The target was a YdcH family protein from an unclassified Methylobacterium.

Target sequence: MSHVPHELANEFPDQGGRIQALRQADGRFAALVERYHTINRAVHRMEARIEPVSDETERAARLERLRLKDEIARWLDAAPRGRQGAELAGH

Starting nanobody binder, numbered sequentially along the chain: QVQLQESGGGLVQAGGSLRLSCAASGSSIENAYVGWYRQAPGKQREFVAISAPLFTDYAGSVKGRFTISRDNAKNTVYLQMNSLEPEDTAVYYCNVALGSDDYWGQGTQVTVSA

Predicted starting complex, target first:
């Protein structure tokens, strides 16, 4: 069983379906998610000393991971859950 | 999905230089973490260098002698190795980390004679 800290499913619980839908709908979001997975795996290798980079590099990588997570959160906050209007309130 | 082809290895005398290349196909490496690792006989594979979009770093043993670079237009990663020492003798592997996947080349042999 693979357990990588900071996987998107753990950072955004119950949002897997929305994330996949946004990835399919918008290439910019798909690229953002790909960049997040890329940095998260790199941070894991640095922490495990498979890539024993400098402390400055490791810190920079963790900050970029946080920045990417925050950007993903902004996409999710901006996207309606389903639809505005008809699905949410019966209009 | 990404395929990697290393080249540029060979036999060189101590103090010499080699330049390794790693040509990637299948996906762009522009947003990837690209790197070089090496494995000497009987040893575990060890980190040599990494190039990411925002930073570059090296193992302490090669810092100042080796330079990783990339050409995104050619989808290619390079490792310039100067002041080579016999302890640098190894198979050198290119690595591309993109998304949830890691890709590895088949390796290129570098042999540094005393």
């Amino acid at each position: 069983m693979s357990h990588v800290p900071h996987e998107l499913a753990n950072e955004f619980p119950d949002q897997g379906g929305r994330i996949q839908a946004l990835r399919q709908a918008d290439g910019r979001f798909a690229a953002l998610v790909e960049r997040y997975h890329t940095i998260n795996r790199a941070v894991h290798r640095m922490e495990a000393r498979i890539e024993p980079v400098s402390d400055e590099t490791e810190r920079a990588a963790r900050l970029e991971r946080l920045r990417l997570k925050d950007e993903i959160a902004r996409w999710l906050d901006a996207a309606p859950r389903g639809r505005q209007g008809a699905e949410l309130a019966g209009h | 999905q990404v395929q990697l082809q290393e080249s540029g290895g060979g036999l060189v005398q101590a103090g010499g230089s080699l330049r390794l290349s790693c040509a990637a196909s299948g996906s762009s490496i522009e947003n990837a973490y690209v790197g070089w690792y090496r494995q000497a006989p009987g040893k575990q594979r060890e980190f040599v260098a990494i190039s990411a979009p925002l930073f570059t770093d090296y193992a302490g043993s090669v810092k100042g002698r080796f330079t990783i670079s990339r050409d995104n237009a050619k989808n290619t990663v390079y490792l310039q190795m100067n002041s080579l020492e016999p302890e640098d003798t190894a198979v050198y592997y290119c690595n591309v980390a993109l998304g949830s996947d890691d890709y590895w080349g088949q390796g290129t042999q570098v042999t540094v004679s005393a």

All structures and binding effects described here were predicted by computation, not measured.

## Step 1: position 58

Changing the binder's tyrosine 58 to serine, in CDR2, improved predicted affinity, and the variant became the incumbent, the best design so far. Neither side chain touched the target consistently. The backbone of binder Ser100 gained a hydrogen bond to target Arg41, so any benefit was probably indirect.

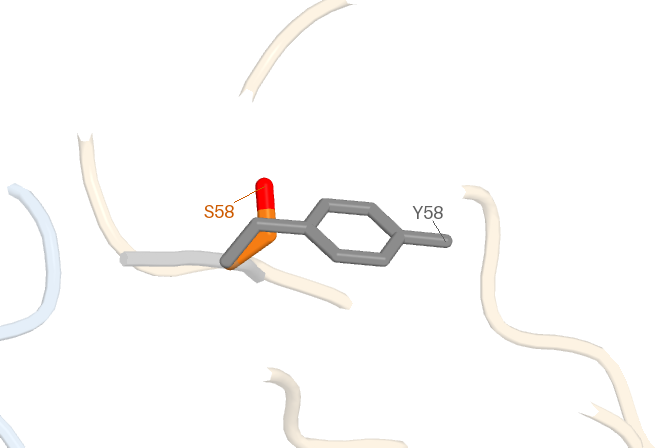
Tyrosine 58 to serine, with no target residue near enough to draw; close-ups show old side chains in gray, new ones in orange and target residues in blue. Only one of the repeated predictions is pictured each time, with dashes for its possible hydrogen bonds; the text follows the consensus of the predictions, so the two can differ.

## Step 2: position 97

The replacement of alanine 97 with threonine, in CDR3, left predicted binding about the same, and the incumbent stayed. Alanine had only grazed target Thr38 and Arg45, whereas threonine packed against Arg41 and hydrogen-bonded to Arg45. Loss of the binder's Ser100 backbone bond may have offset these gains.

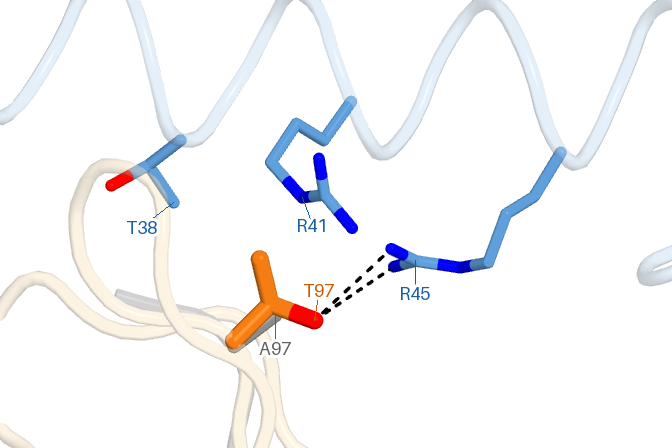
Alanine 97 to threonine, with target Thr38, Arg41 and Arg45.

## Step 3: position 98

Compared with the incumbent, leucine 98 to tyrosine in CDR3 was computed to be roughly equivalent and was not kept. Both side chains rested against target Glu34, so the ring found no new partner. The binder's Ser100 backbone bond again disappeared.

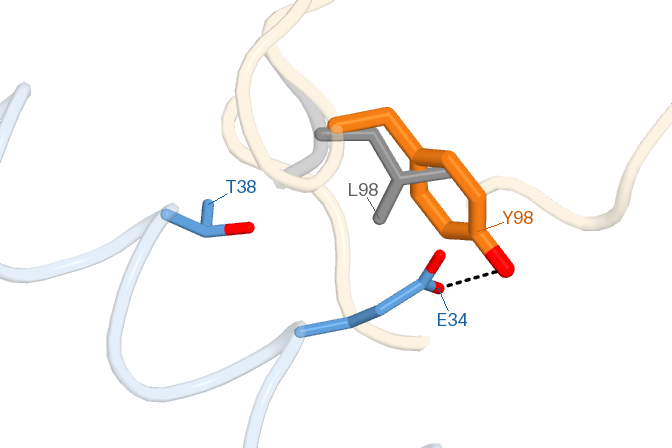
Leucine 98 to tyrosine, with target Glu34 and Thr38.

## Step 4: position 102

Changing aspartate 102 to asparagine in CDR3 sharply reduced predicted affinity. The aspartate had formed a salt bridge with target Arg41, and without it the binder could not be placed reliably. Asparagine is similar in size but neutral, which suggested that the negative charge mattered.

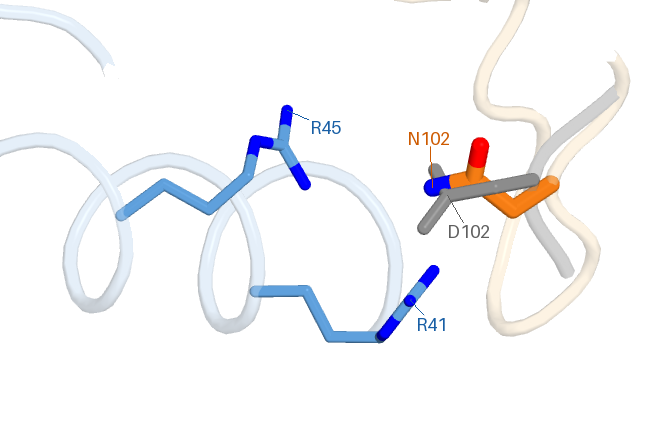
Aspartate 102 to asparagine, laid onto the earlier pose, with target Arg41 and Arg45.

## Step 5: positions 54, 99 and 102

The combined effect of leucine 54 to isoleucine, glycine 99 to valine and aspartate 102 to threonine was to weaken predicted binding greatly, leaving no dependable pose. In the incumbent, Leu54 in CDR2 lay against target Glu64, and the Gly99 backbone in CDR3 hydrogen-bonded to target Thr38 and Arg41. Losing the charge at 102 might have sufficed, but the replacements could not be separated.

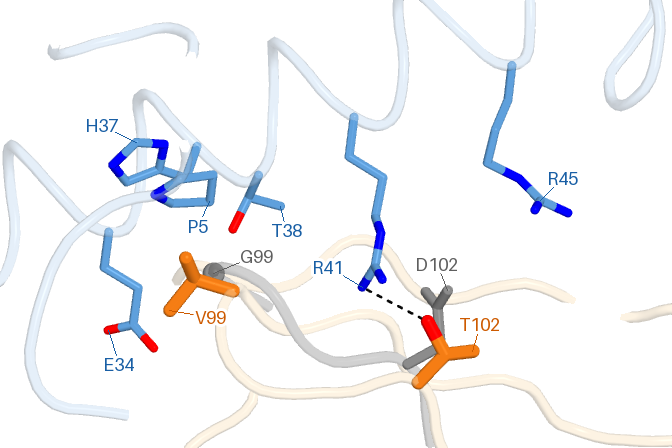
Glycine 99 to valine and aspartate 102 to threonine, with target Pro5, Glu34, His37, Thr38, Arg41 and Arg45.

## Step 6: position 99

Against the incumbent, glycine 99 to serine alone was computed to be far worse. The backbone bonds to target Thr38 and Arg41 survived, although the one from neighboring binder Ser100 was lost. Steps 2 and 3 had lost that bond with little effect, so the contacts did not explain the drop. The loop may need a backbone geometry that glycine adopts most easily.

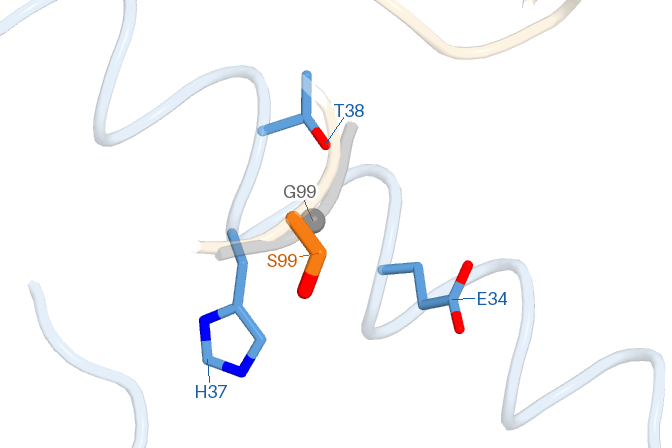
Glycine 99 to serine, with target Glu34, His37 and Thr38.

## Step 7: position 57

Changing aspartate 57 to proline in CDR2 severely lowered predicted affinity, and no reliable complex emerged. The aspartate had packed against target Val53 and Thr57 and hydrogen-bonded to Thr57 and to both the side chain and backbone of Ser54. Proline lacks a polar side chain and presumably could not replace this network.

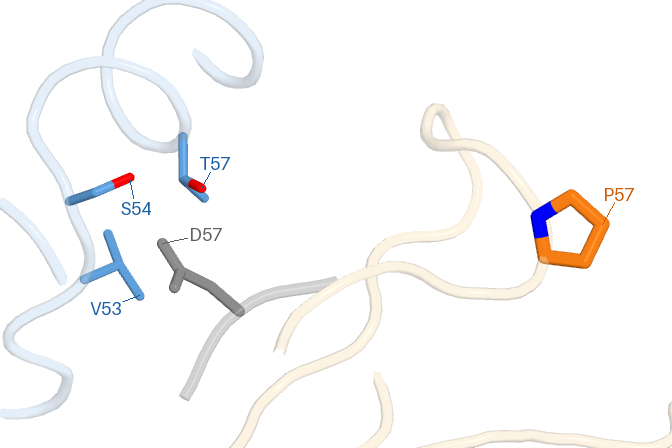
Aspartate 57 to proline, laid onto the earlier pose, with target Val53, Ser54 and Thr57.

## Step 8: position 100

The replacement of serine 100 with tyrosine in CDR3 strengthened predicted binding and was carried forward. Serine had offered only its backbone bond to target Arg41. Tyrosine packed against target Glu7, His37 and Arg41 and hydrogen-bonded to Glu7 and His37. A large ring with a polar tip apparently suited this polar surface, reaching residues that serine could not.

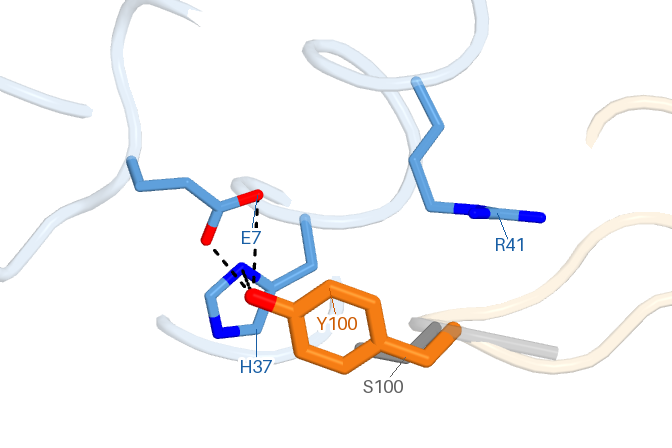
Serine 100 to tyrosine, with target Glu7, His37 and Arg41.

## Step 9: positions 53, 97 and 98

Together, proline 53 to tyrosine, alanine 97 to leucine and leucine 98 to lysine were computed to outperform the incumbent, and all were kept. Position 53, in CDR2, made no consistent contact before or after. Leu97 reached target Arg41, and Lys98 kept the packing against target Glu34, placing a positive charge near an acid without a modelled salt bridge.

Binder Tyr33, in CDR1, left target Thr38 and Ile39 to pack against Met46 and Glu51, also hydrogen-bonding to Glu51. The binder's Gly99 lost its bond to Arg41. No single replacement could be credited with the gain.

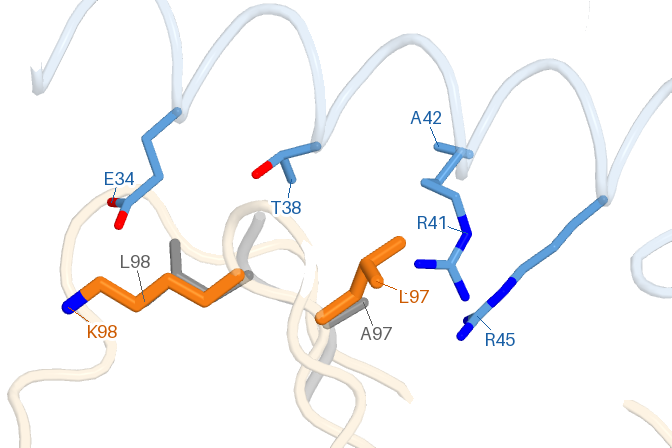
Alanine 97 to leucine and leucine 98 to lysine, with target Glu34, Thr38, Arg41, Ala42 and Arg45.

## Step 10: position 99

Changing glycine 99 to asparagine reduced predicted affinity and was not retained. Asparagine preserved the backbone bond to target Thr38 and added packing against Glu34 and His37. Binder Ile50, Tyr53 and Tyr100 also gained contacts, with target Glu51, Glu64 and His37 respectively. These additions did not explain the decline, which again suggested a backbone preference for glycine.

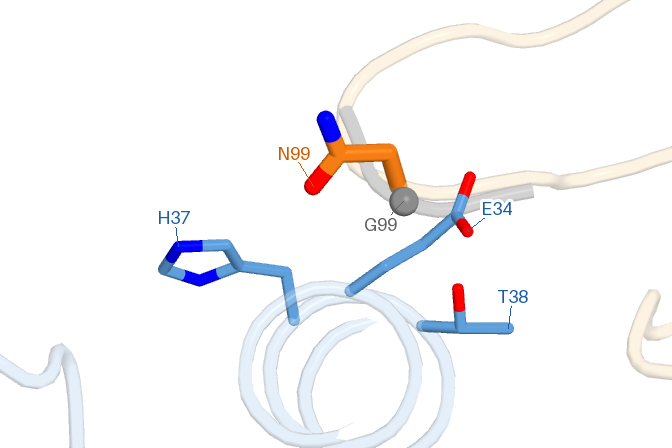
Glycine 99 to asparagine, with target Glu34, His37 and Thr38.

## Step 11: position 52

The effect of alanine 52 to glycine in CDR2 was a large loss of predicted binding. Alanine had made no lasting contact, yet the pose shifted, bringing glycine faintly against target Leu66 and Asp70. Binder Tyr33 lost its hold on target Met46 and Glu51. The alanine may have helped maintain the loop's shape.

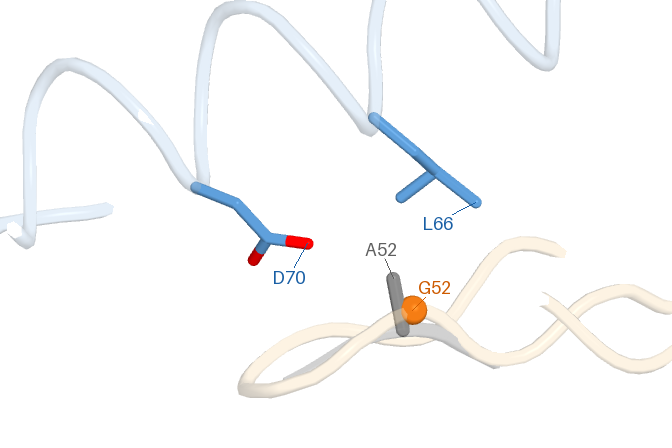
Alanine 52 to glycine, with the old binder laid onto the new pose beside target Leu66 and Asp70.

## Step 12: position 57

Relative to the incumbent, aspartate 57 to phenylalanine was computed to be much worse, with no credible pose. Like proline, phenylalanine could not supply the side-chain hydrogen bonds to target Ser54 and Thr57, and its hydrophobic bulk was evidently no substitute.

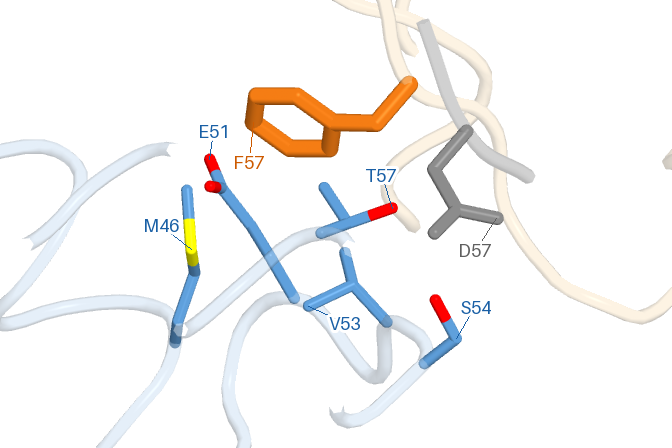
Aspartate 57 to phenylalanine, with target Met46, Glu51, Val53, Ser54 and Thr57.

## Step 13: positions 54, 97 and 99

Incorporating leucine 54 to isoleucine, leucine 97 to phenylalanine and glycine 99 to phenylalanine greatly reduced predicted affinity. On the target, Ile54 still met Glu64, Phe97 extended its packing from Arg41 to Thr38 and Arg45, and Phe99 lay against Glu34 and His37 with backbone bonds to Thr38 and Arg41. However, binder Tyr33 lost packing against target Met46 and Glu51, as did framework Tyr37 against target Ile50. The rings may have displaced the binder, although no replacement was isolated.

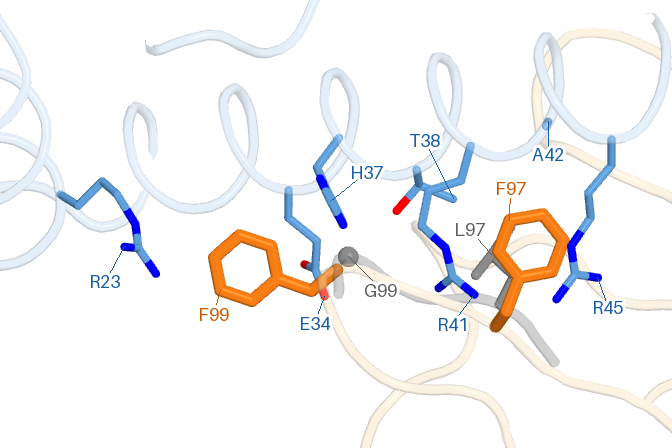
Glycine 99 and leucine 97 to phenylalanine, with target Arg23, Glu34, His37, Thr38, Arg41, Ala42 and Arg45.

## Step 14: positions 54, 55 and 102

Jointly, leucine 54 to isoleucine, phenylalanine 55 to lysine and aspartate 102 to serine weakened predicted binding drastically, and the pose became uncertain. Phe55 in CDR2 had occupied a largely nonpolar target patch of Ile39, Met46, Thr57, Ala60 and Ala61, probably a poor site for a charge. Asp102 had by then formed salt bridges with target Arg41 and Arg45. Either loss could have been responsible.

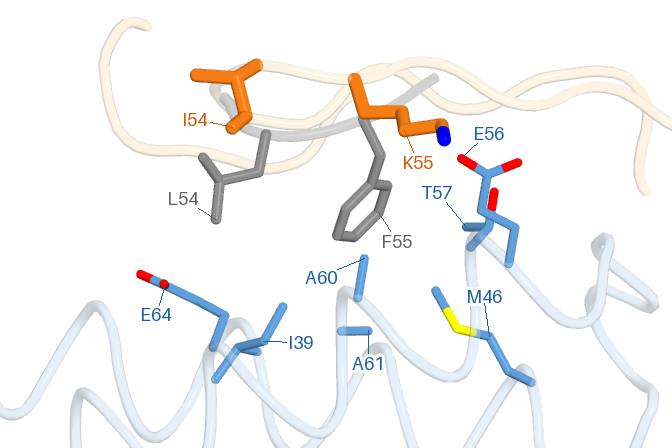
Phenylalanine 55 to lysine and leucine 54 to isoleucine, laid onto the earlier pose, with target Ile39, Met46, Glu56, Thr57, Ala60, Ala61 and Glu64.

## Step 15: positions 33, 55 and 57

The combination of tyrosine 33 to aspartate, phenylalanine 55 to asparagine and aspartate 57 to arginine fell far below the incumbent in predicted binding and yielded no trustworthy pose. It removed the rings covering target Met46, put an acid where tyrosine had bonded to target Glu51, and reversed the charge facing target Ser54 and Thr57. Each was plausibly harmful, but their shares were unknown.

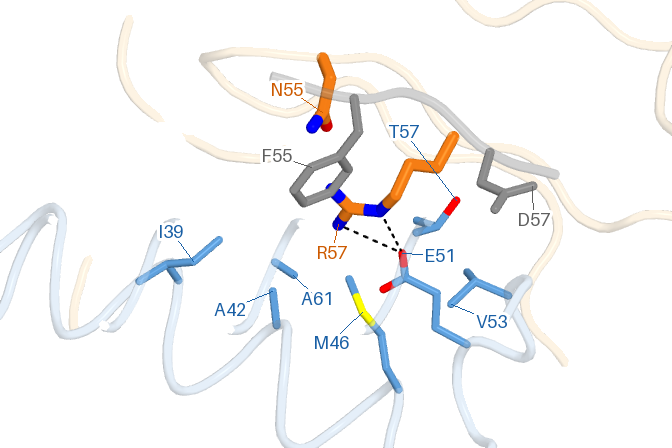
Aspartate 57 to arginine and phenylalanine 55 to asparagine, with target Ile39, Ala42, Met46, Glu51, Val53, Thr57 and Ala61.

## Step 16: position 97

Changing leucine 97 to glutamate markedly reduced predicted affinity. Glutamate exchanged leucine's packing for salt bridges with target Arg41 and Arg45, while binder Tyr33, Tyr37 and Phe55 lost packing against target Glu51, Ile50 and Ala60 respectively. Binder Asp102 already paired with those arginines, so another acid may have competed with it or pulled the interface out of alignment.

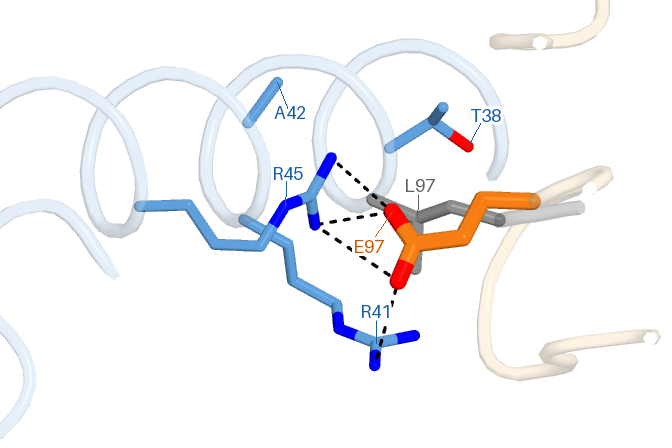
Leucine 97 to glutamate, with target Thr38, Arg41, Ala42 and Arg45.

## Final design and target preferences

The best design was that of step 9, predicted to bind far better than the start and with a confidently modelled interface. It carried proline 53 to tyrosine, tyrosine 58 to serine, alanine 97 to leucine, leucine 98 to lysine and serine 100 to tyrosine.

Final sequence: QVQLQESGGGLVQAGGSLRLSCAASGSSIENAYVGWYRQAPGKQREFVAISAYLFTDSAGSVKGRFTISRDNAKNTVYLQMNSLEPEDTAVYYCNVLKGYDDYWGQGTQVTVSA

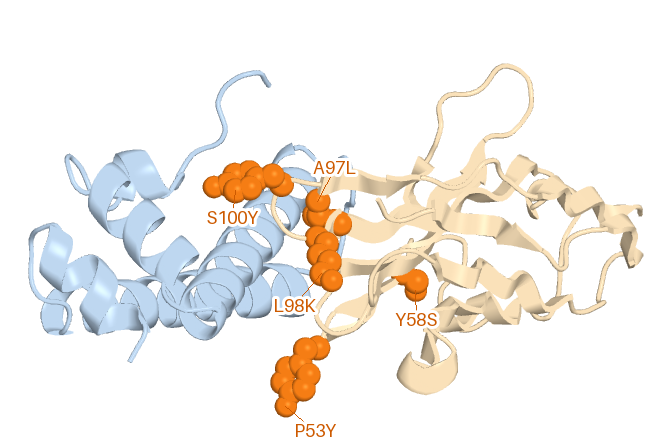
The whole final complex, with the target in pale blue, the binder in pale orange and side chains differing from the start as orange spheres.

The predictions favored aspartate at binder position 102, facing target Arg41 and Arg45, and at 57, hydrogen-bonding to target Ser54 and Thr57. They also favored glycine at 99, with its backbone bonded to target Thr38, and tyrosine at 100, although only its packing against target His37 persisted in the final model. Uncharged residues of modest size suited position 97, while 98 accepted varied side chains against target Glu34.

Binder aromatics carried much of the remaining interface, though none was tested alone. Tyr33 and Phe55 covered the area around target Met46, and framework Tyr37 and Phe47 met the target loop from Ile50 to Val53.

The predictions disfavored replacing either aspartate, adding a side chain at 99, introducing glycine at 52 or placing an acid at 97. Extra local contacts were not enough, particularly when packing elsewhere was lost.